Student: I want to learn what this target surface asks of a binder. The target is a DUF433 domain-containing protein from bacteria.
Target: MSTERFQPTEHPHVDKILGASGIWQAVIKGTYVRVWALVGCHKRGMDEWEILRGFPTITAAQLCDALSYYNDHKDEIEAFIEKNERAYDGLLNEEQEVKT
Starting binder: SLRLQLEMFVRQMLMDYQEKDKEIPKKLKKALRFLSSDKPIDFKKIKEILDELSELAGDDEDKKETLKQMYELNKKLAKEQ
Which part of the target does the binder cover?

Tutor: It covers a mostly greasy surface with charged edges. Trp36, Ala37 and Cys41 lie on one target helix, and Ala87, Tyr88 and Leu91 on another, with Asn84 beside them. Loops add Tyr32, Val33, Met46 and the stretch from Gly54 to Thr57. Around this sit the basic Arg5, Arg34 and Lys83 and the acidic Glu94 and Glu95. The binder's first helix supplies most of the starting contacts: its Met8 sits against Ala37, Cys41 and Phe55, and its Met15 against Trp36. Both the structures and the changes in binding come from a computer model that scores predicted interfaces; nothing here is measured.

Student: The first step is a single mutation near the start of helix 1, leucine 2 to proline. How does it fare?

Tutor: It is strongly favored by the calculation, so it is carried forward and becomes the parent. Neither side chain has a steady target contact. The gains are next door: the binder's Leu4 now reaches Gly54 and Phe55, and the backbone of its Gln5 bonds to that of Gly54. Glu7 loses its salt bridge with Arg44. Proline is often well tolerated at the start of a helix, so it may help to set this end in place.

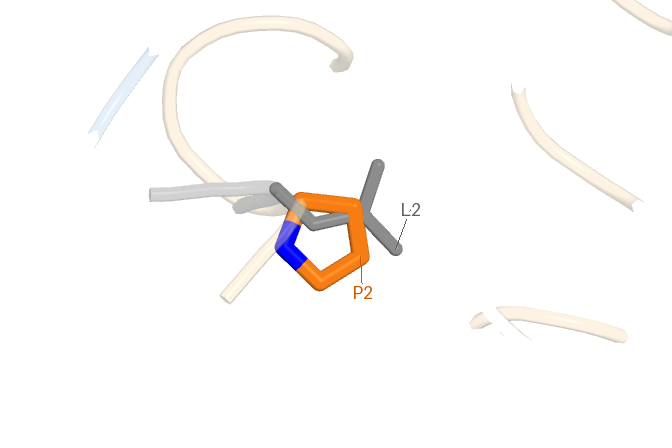
Leucine 2 to proline, with the old side chain gray and the new one orange; target residues would be blue, but none is close enough to be drawn. The close-ups each come from a single predicted structure, whose polar contacts are dashed; the discussion ignores those that don't recur across predictions.

Student: The next step joins three mutations: leucine 32 to alanine on helix 2, and aspartate 62 to asparagine and leucine 73 to methionine on helix 4. What happens?

Tutor: The calculation strongly disfavors the set, and the parent stays. Asp62 had a salt bridge with the target's Arg5 and lay against Tyr32; Asn62 keeps only Tyr32. Ala32 still touches Tyr88, while position 73 moves from Pro56 to Arg53. The whole pose shifts, and Leu4 loses Cys41, Gly54 and Phe55. Losing the negative charge opposite Arg5 probably hurts, but the three mutations can't be separated.

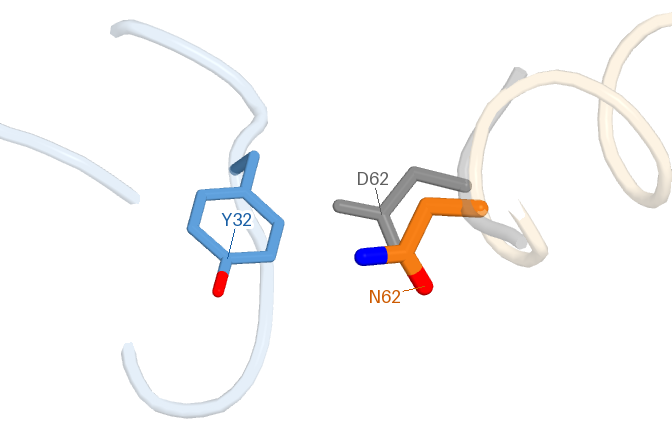
Aspartate 62 to asparagine, near the target's Tyr32.

Student: Now one mutation on helix 1, glutamine 18 to lysine, beside the target's Ala87?

Tutor: It is neither favored nor disfavored, and the parent is kept. Both side chains lie against Ala87, and only small contacts change around them. Presumably the long, flexible part of lysine covers the alanine much as glutamine does, leaving its charge without a partner.

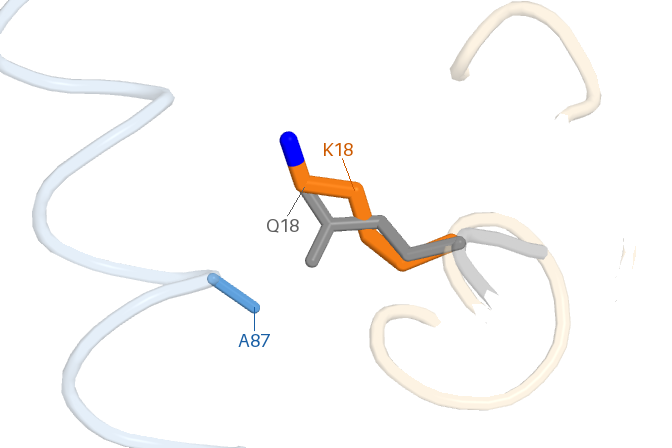
Glutamine 18 to lysine, beside the target's Ala87.

Student: What about serine 1 to tyrosine in the leading loop, together with glutamate 61 to aspartate and glutamate 65 to arginine on helix 4?

Tutor: This step is strongly disfavored, so none of it is carried forward. Ser1 and Glu61 had only faint contacts, and their replacements have no steady ones. Glu65 lay against Tyr32; Arg65 instead bonds to the backbone of Gly30. The binder's Arg11 also loses its backbone bond to Asn84. A positive charge at 65 may sit poorly in a region that includes the target's Arg5, though no single mutation can be blamed.

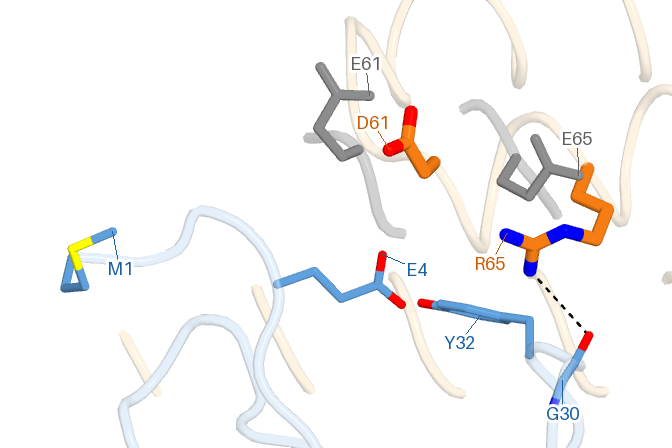
Glutamate 65 to arginine and glutamate 61 to aspartate, near the target's Met1, Glu4, Gly30 and Tyr32.

Student: Then three on helix 1: glutamate 7 to lysine, methionine 8 to tyrosine and glutamate 19 to aspartate?

Tutor: Together they are favored, and all three enter the parent. Glu7 had no steady contact, whereas Lys7 bonds to Tyr88 and lies along it. Met8 touched Ala37 and Phe55; Tyr8 covers those plus Trp36 and Cys41. Asp19 keeps the salt bridge with Lys83 and the contact with Ile23, but gives up Ser21. The broad aromatic ring at position 8 likely suits this greasy, aromatic pocket, although the gain belongs to the set.

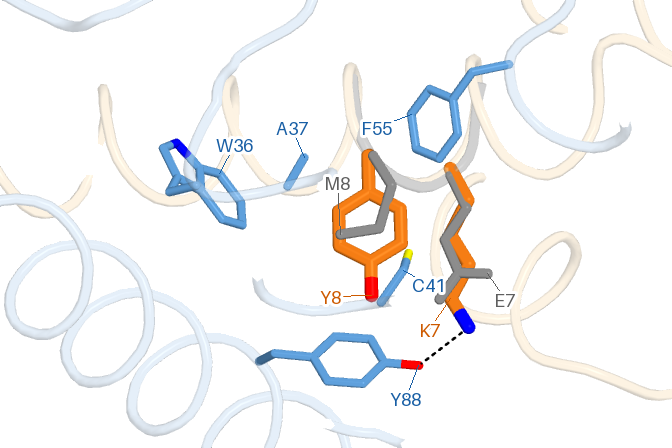
Methionine 8 to tyrosine and glutamate 7 to lysine, near the target's Trp36, Ala37, Cys41, Phe55 and Tyr88.

Student: From that parent, aspartate 19 to threonine, arginine 33 to phenylalanine on helix 2, and glutamine 69 to tryptophan on helix 4?

Tutor: The verdict is strongly disfavored, and the parent stands. Thr19 loses both Lys83 and Ile23. Arg33 had bonded to the backbone of Leu91 and lain against Glu95 and Gln96; Phe33 touches Leu92 and Glu95 without that bond. Trp69 leaves Tyr32 and the Gly30 backbone for Phe55 and Pro56, and the pose shifts. Uncharged side chains at 19 and 33 can't pair with the target's charges there, which may be part of the cost.

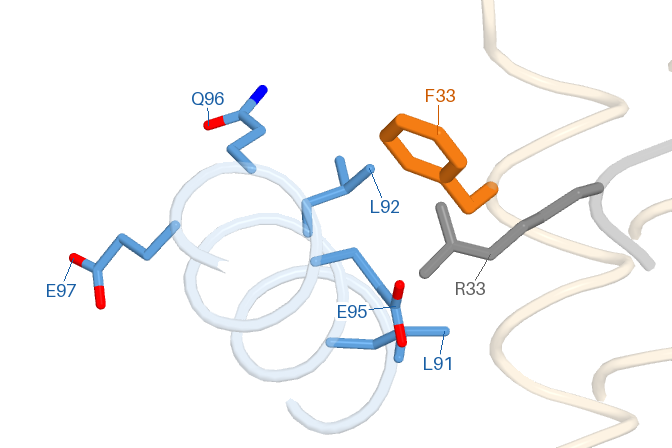
Arginine 33 to phenylalanine, near the target's Leu91, Leu92, Glu95, Gln96 and Glu97.

Student: Next is isoleucine 46 to alanine, alone, on helix 3. Does it matter so far from the target?

Tutor: It does: the mutation is disfavored, and isoleucine stays in the parent. Neither side chain has a steady target contact, yet the pose shifts. Leu4 moves off Gly54 and Phe55 toward Arg44, and the backbone bond between Gln5 and Gly54 is lost. Perhaps the smaller alanine supports the binder's own fold less well, but the contacts can't prove that.

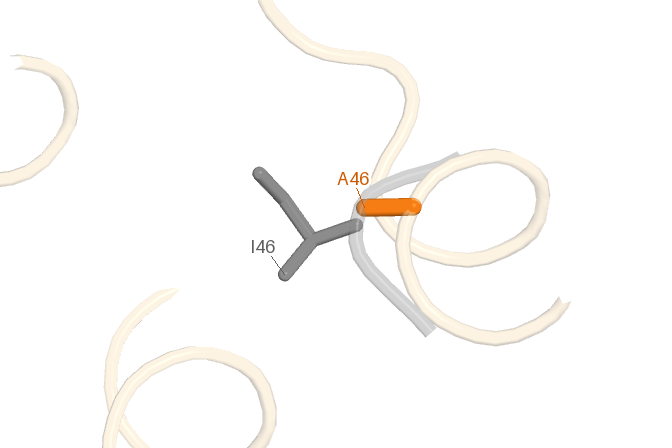
Isoleucine 46 to alanine, with no target residue close enough to be drawn.

Student: And glutamine 18 to alanine with aspartate 19 to glycine, plus serine 36 to arginine at the end of helix 2?

Tutor: That combination is strongly disfavored, leaving the parent unchanged. Ala18 loses Ala87, and Gly19 loses Ile23 and the salt bridge with Lys83. Arg36 trades a bond to Tyr88 for a salt bridge with Glu95 and contact with Leu92. Lys7 also slips off Tyr88. One new charge pair evidently doesn't make up for the rest, and the loss of the acid at 19 is a plausible contributor.

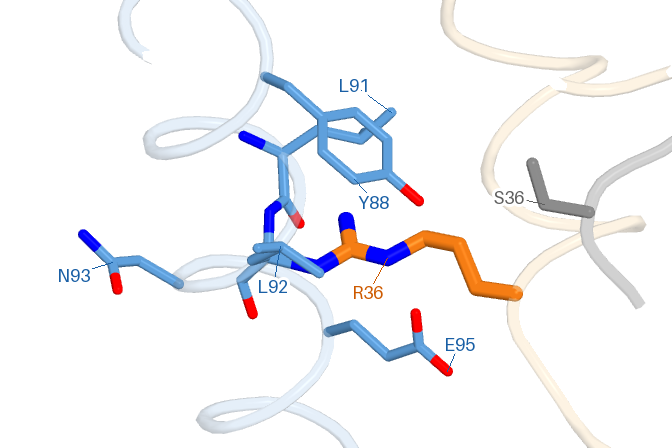
Serine 36 to arginine, near the target's Tyr88, Leu91, Leu92, Asn93 and Glu95.

Student: Now glutamine 5 to isoleucine and arginine 11 to aspartate on helix 1, with arginine 33 to glutamate on helix 2?

Tutor: Again the calculation disfavors it strongly, and the parent remains. Gln5 had bonded to Thr57 and, through its backbone, to Gly54; Ile5 has only packing, on Met46, Gly54 and Phe55. Asp11 still bonds to Asn84 but leaves Tyr88. Glu33 has no steady contact, probably because the target's Glu95 repels it. The pose shifts as well, so the shares can't be divided.

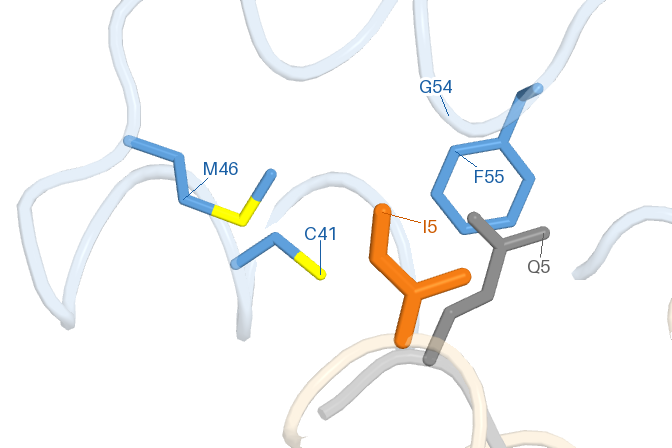
Glutamine 5 to isoleucine, near the target's Cys41, Met46, Gly54 and Phe55.

Student: Position 11 comes up again, by itself: arginine 11 to glutamate?

Tutor: On its own, this mutation is strongly disfavored, and arginine stays in the parent. Arg11 bonds to Asn84 through both side chain and backbone and lies along Tyr88. Glu11 keeps a side-chain bond to Asn84 but loses the backbone bond and Tyr88. The target's Glu85 is close by, so a second negative charge is likely unwelcome.

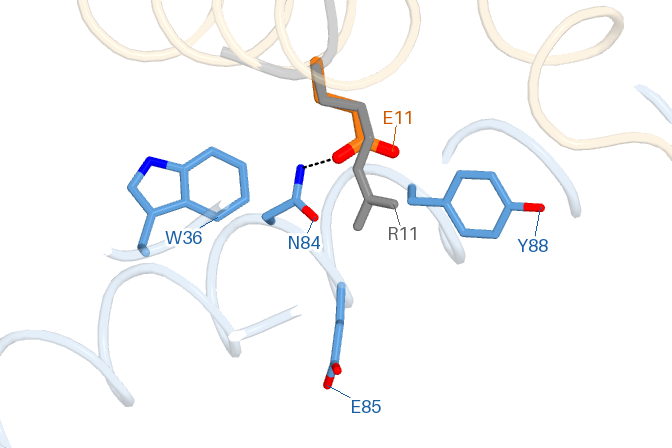
Arginine 11 to glutamate, near the target's Trp36, Asn84, Glu85 and Tyr88.

Student: What of tyrosine 8 to histidine on helix 1, with aspartate 62 to tyrosine and glutamine 69 to valine on helix 4?

Tutor: Strongly disfavored, so the parent is untouched. The model can't settle on a trustworthy placement for this binder, so there are no new contacts to read. In the parent, Tyr8 fills the pocket around Trp36 and Phe55, while Asp62 and Gln69 both lie against Tyr32. Which change does the damage can't be told from this step.

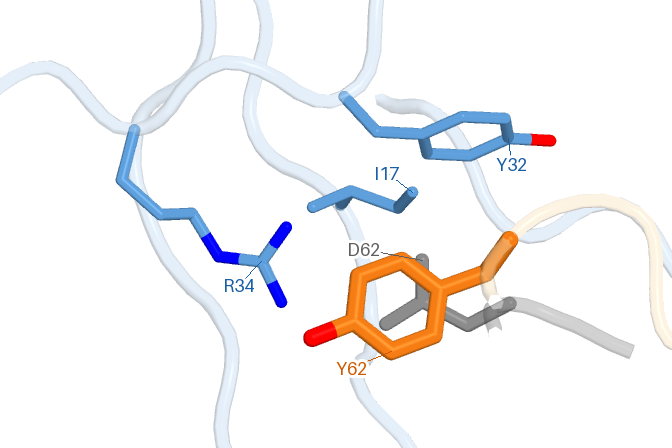
Aspartate 62 to tyrosine, near the target's Ile17, Tyr32 and Arg34.

Student: And aspartate 62 to tyrosine with nothing else changed?

Tutor: Alone, it is still strongly disfavored, and aspartate remains. Once more the predicted placement is unreliable. This mutation is therefore enough to spoil the prediction, whatever the other two do. A bulky, uncharged ring in place of a small acid is a likely reason.

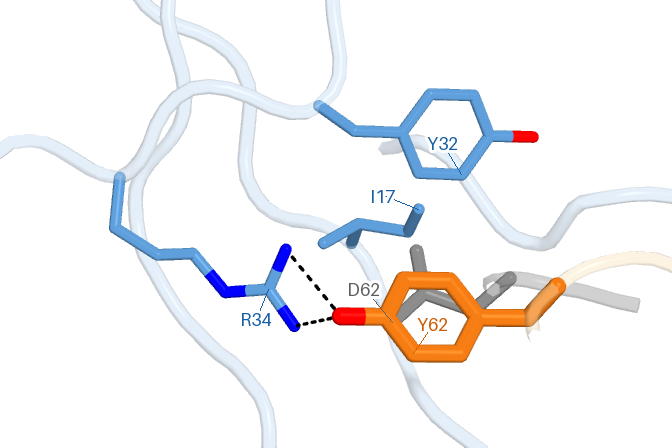
Aspartate 62 to tyrosine as a single mutation, near the target's Ile17, Tyr32 and Arg34.

Student: Next come leucine 28 to valine on helix 2, serine 54 to glutamate on helix 3 and lysine 63 to leucine on helix 4?

Tutor: The calculation favors this trio, and all three join the parent. None of the positions has a steady target contact before or after, and the one noted change is a loss, Gln12's bond to Gln25. The contacts don't explain the gain.

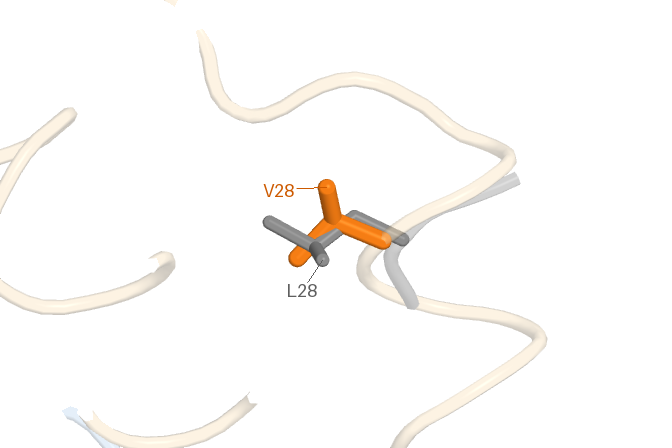
Leucine 28 to valine, with no target residue close enough to be drawn.

Student: From there, leucine 14 to phenylalanine on helix 1, with glutamate 61 to aspartate and glutamate 65 to tyrosine on helix 4?

Tutor: This one is strongly disfavored, and the parent holds. Phe14 touches the same Ala87 and Leu91 as leucine did. Asp61, like Glu61 in this parent, has no steady contact. Tyr65 even gains a bond to Tyr32 and contact with Arg5, but Lys7 loses its bond to Tyr88 and Gln12 its bond to Arg34. Removing the acid at 65, near Arg5, may cost something, as it may have with arginine there.

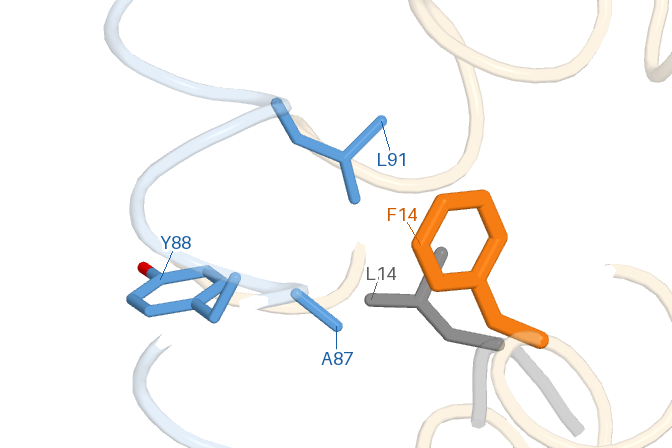
Leucine 14 to phenylalanine, near the target's Ala87, Tyr88 and Leu91.

Student: Then glutamine 5 to glutamate and valine 10 to alanine on helix 1, serine 36 to glycine, and threonine 66 to isoleucine on helix 4?

Tutor: The four together are favored and become part of the parent. Glu5 keeps the bonds to Thr57 and Gly54, adds one to the backbone of Thr57, and gives up Pro56. Position 10 has no steady contact either way. Gly36 hardly reaches Tyr88, and Ile66 lets go of Tyr32. The extra bond at position 5 fits the gain, but the step doesn't isolate it.

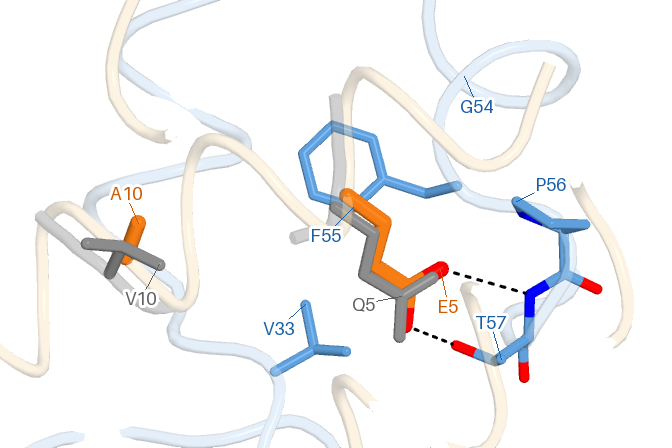
Glutamine 5 to glutamate and valine 10 to alanine, near the target's Val33, Gly54, Phe55, Pro56 and Thr57.

Student: And proline 2 to leucine, arginine 11 to histidine and glutamine 12 to phenylalanine, all on helix 1?

Tutor: Strongly disfavored; the parent keeps its own residues. Leu2 still touches Pro56, but Ser1 loses its backbone bond to Arg53. His11 holds Asn84 and Tyr88 without the backbone bond. Phe12 lies against Arg34 but can't replace glutamine's bonds to Arg34 and Trp36. That lost polarity at 12 is a reasonable suspect among the three.

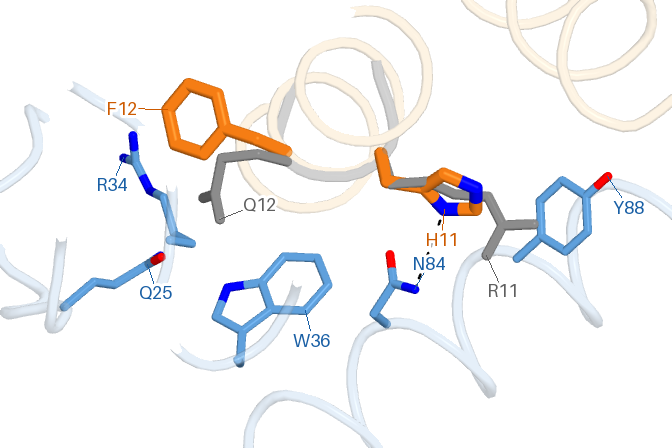
Arginine 11 to histidine and glutamine 12 to phenylalanine, near the target's Gln25, Arg34, Trp36, Asn84 and Tyr88.

Student: So which design is best overall?

Tutor: The parent from the step that brought in Glu5, which the calculation strongly favors over the starting binder.
Best design: SPRLELKYFARQMLMDYQDKDKEIPKKVKKALRFLGSDKPIDFKKIKEILDELEELAGDDEDLKEILKQMYELNKKLAKEQ

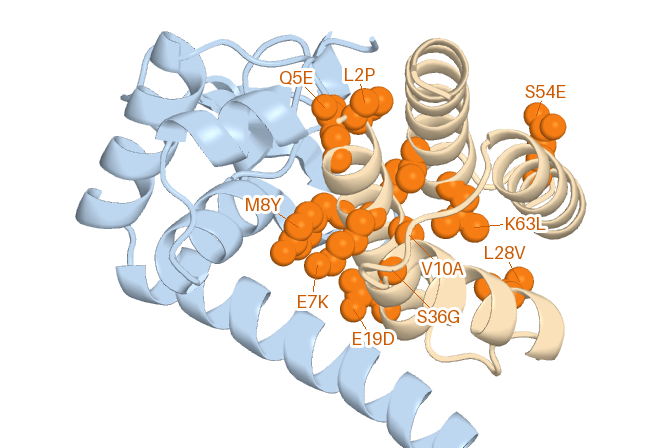
The whole complex, target pale blue and binder pale orange, with side chains that differ from the start as orange spheres.

Student: What, then, does this target want from a binder?

Tutor: The predictions favor a first helix that carries most of the interface. Position 8 wants a broad aromatic for the pocket of Trp36, Ala37, Cys41 and Phe55. Position 4 wants a greasy side chain against Met46 and Phe55, and 5 a polar one that can bond to Thr57. Position 11 wants arginine for Asn84 and Tyr88; glutamate fails there even alone, and aspartate and histidine fail in company. Position 12 seems to want a polar side chain for Arg34 and Trp36, and 19 an acid for Lys83.

On helix 2, basic side chains at 29 and 33 suit Glu94 and Glu95. On helix 4, acids at 61 and 62 pair with Arg5, and keeping glutamate at 65 looks prudent. Avoid tyrosine at 62 above all, since that mutation fails by itself. Avoid trimming Ile46 too: a residue that never touches the target can still matter. Most other lessons come from mutations made together, so hold them more loosely.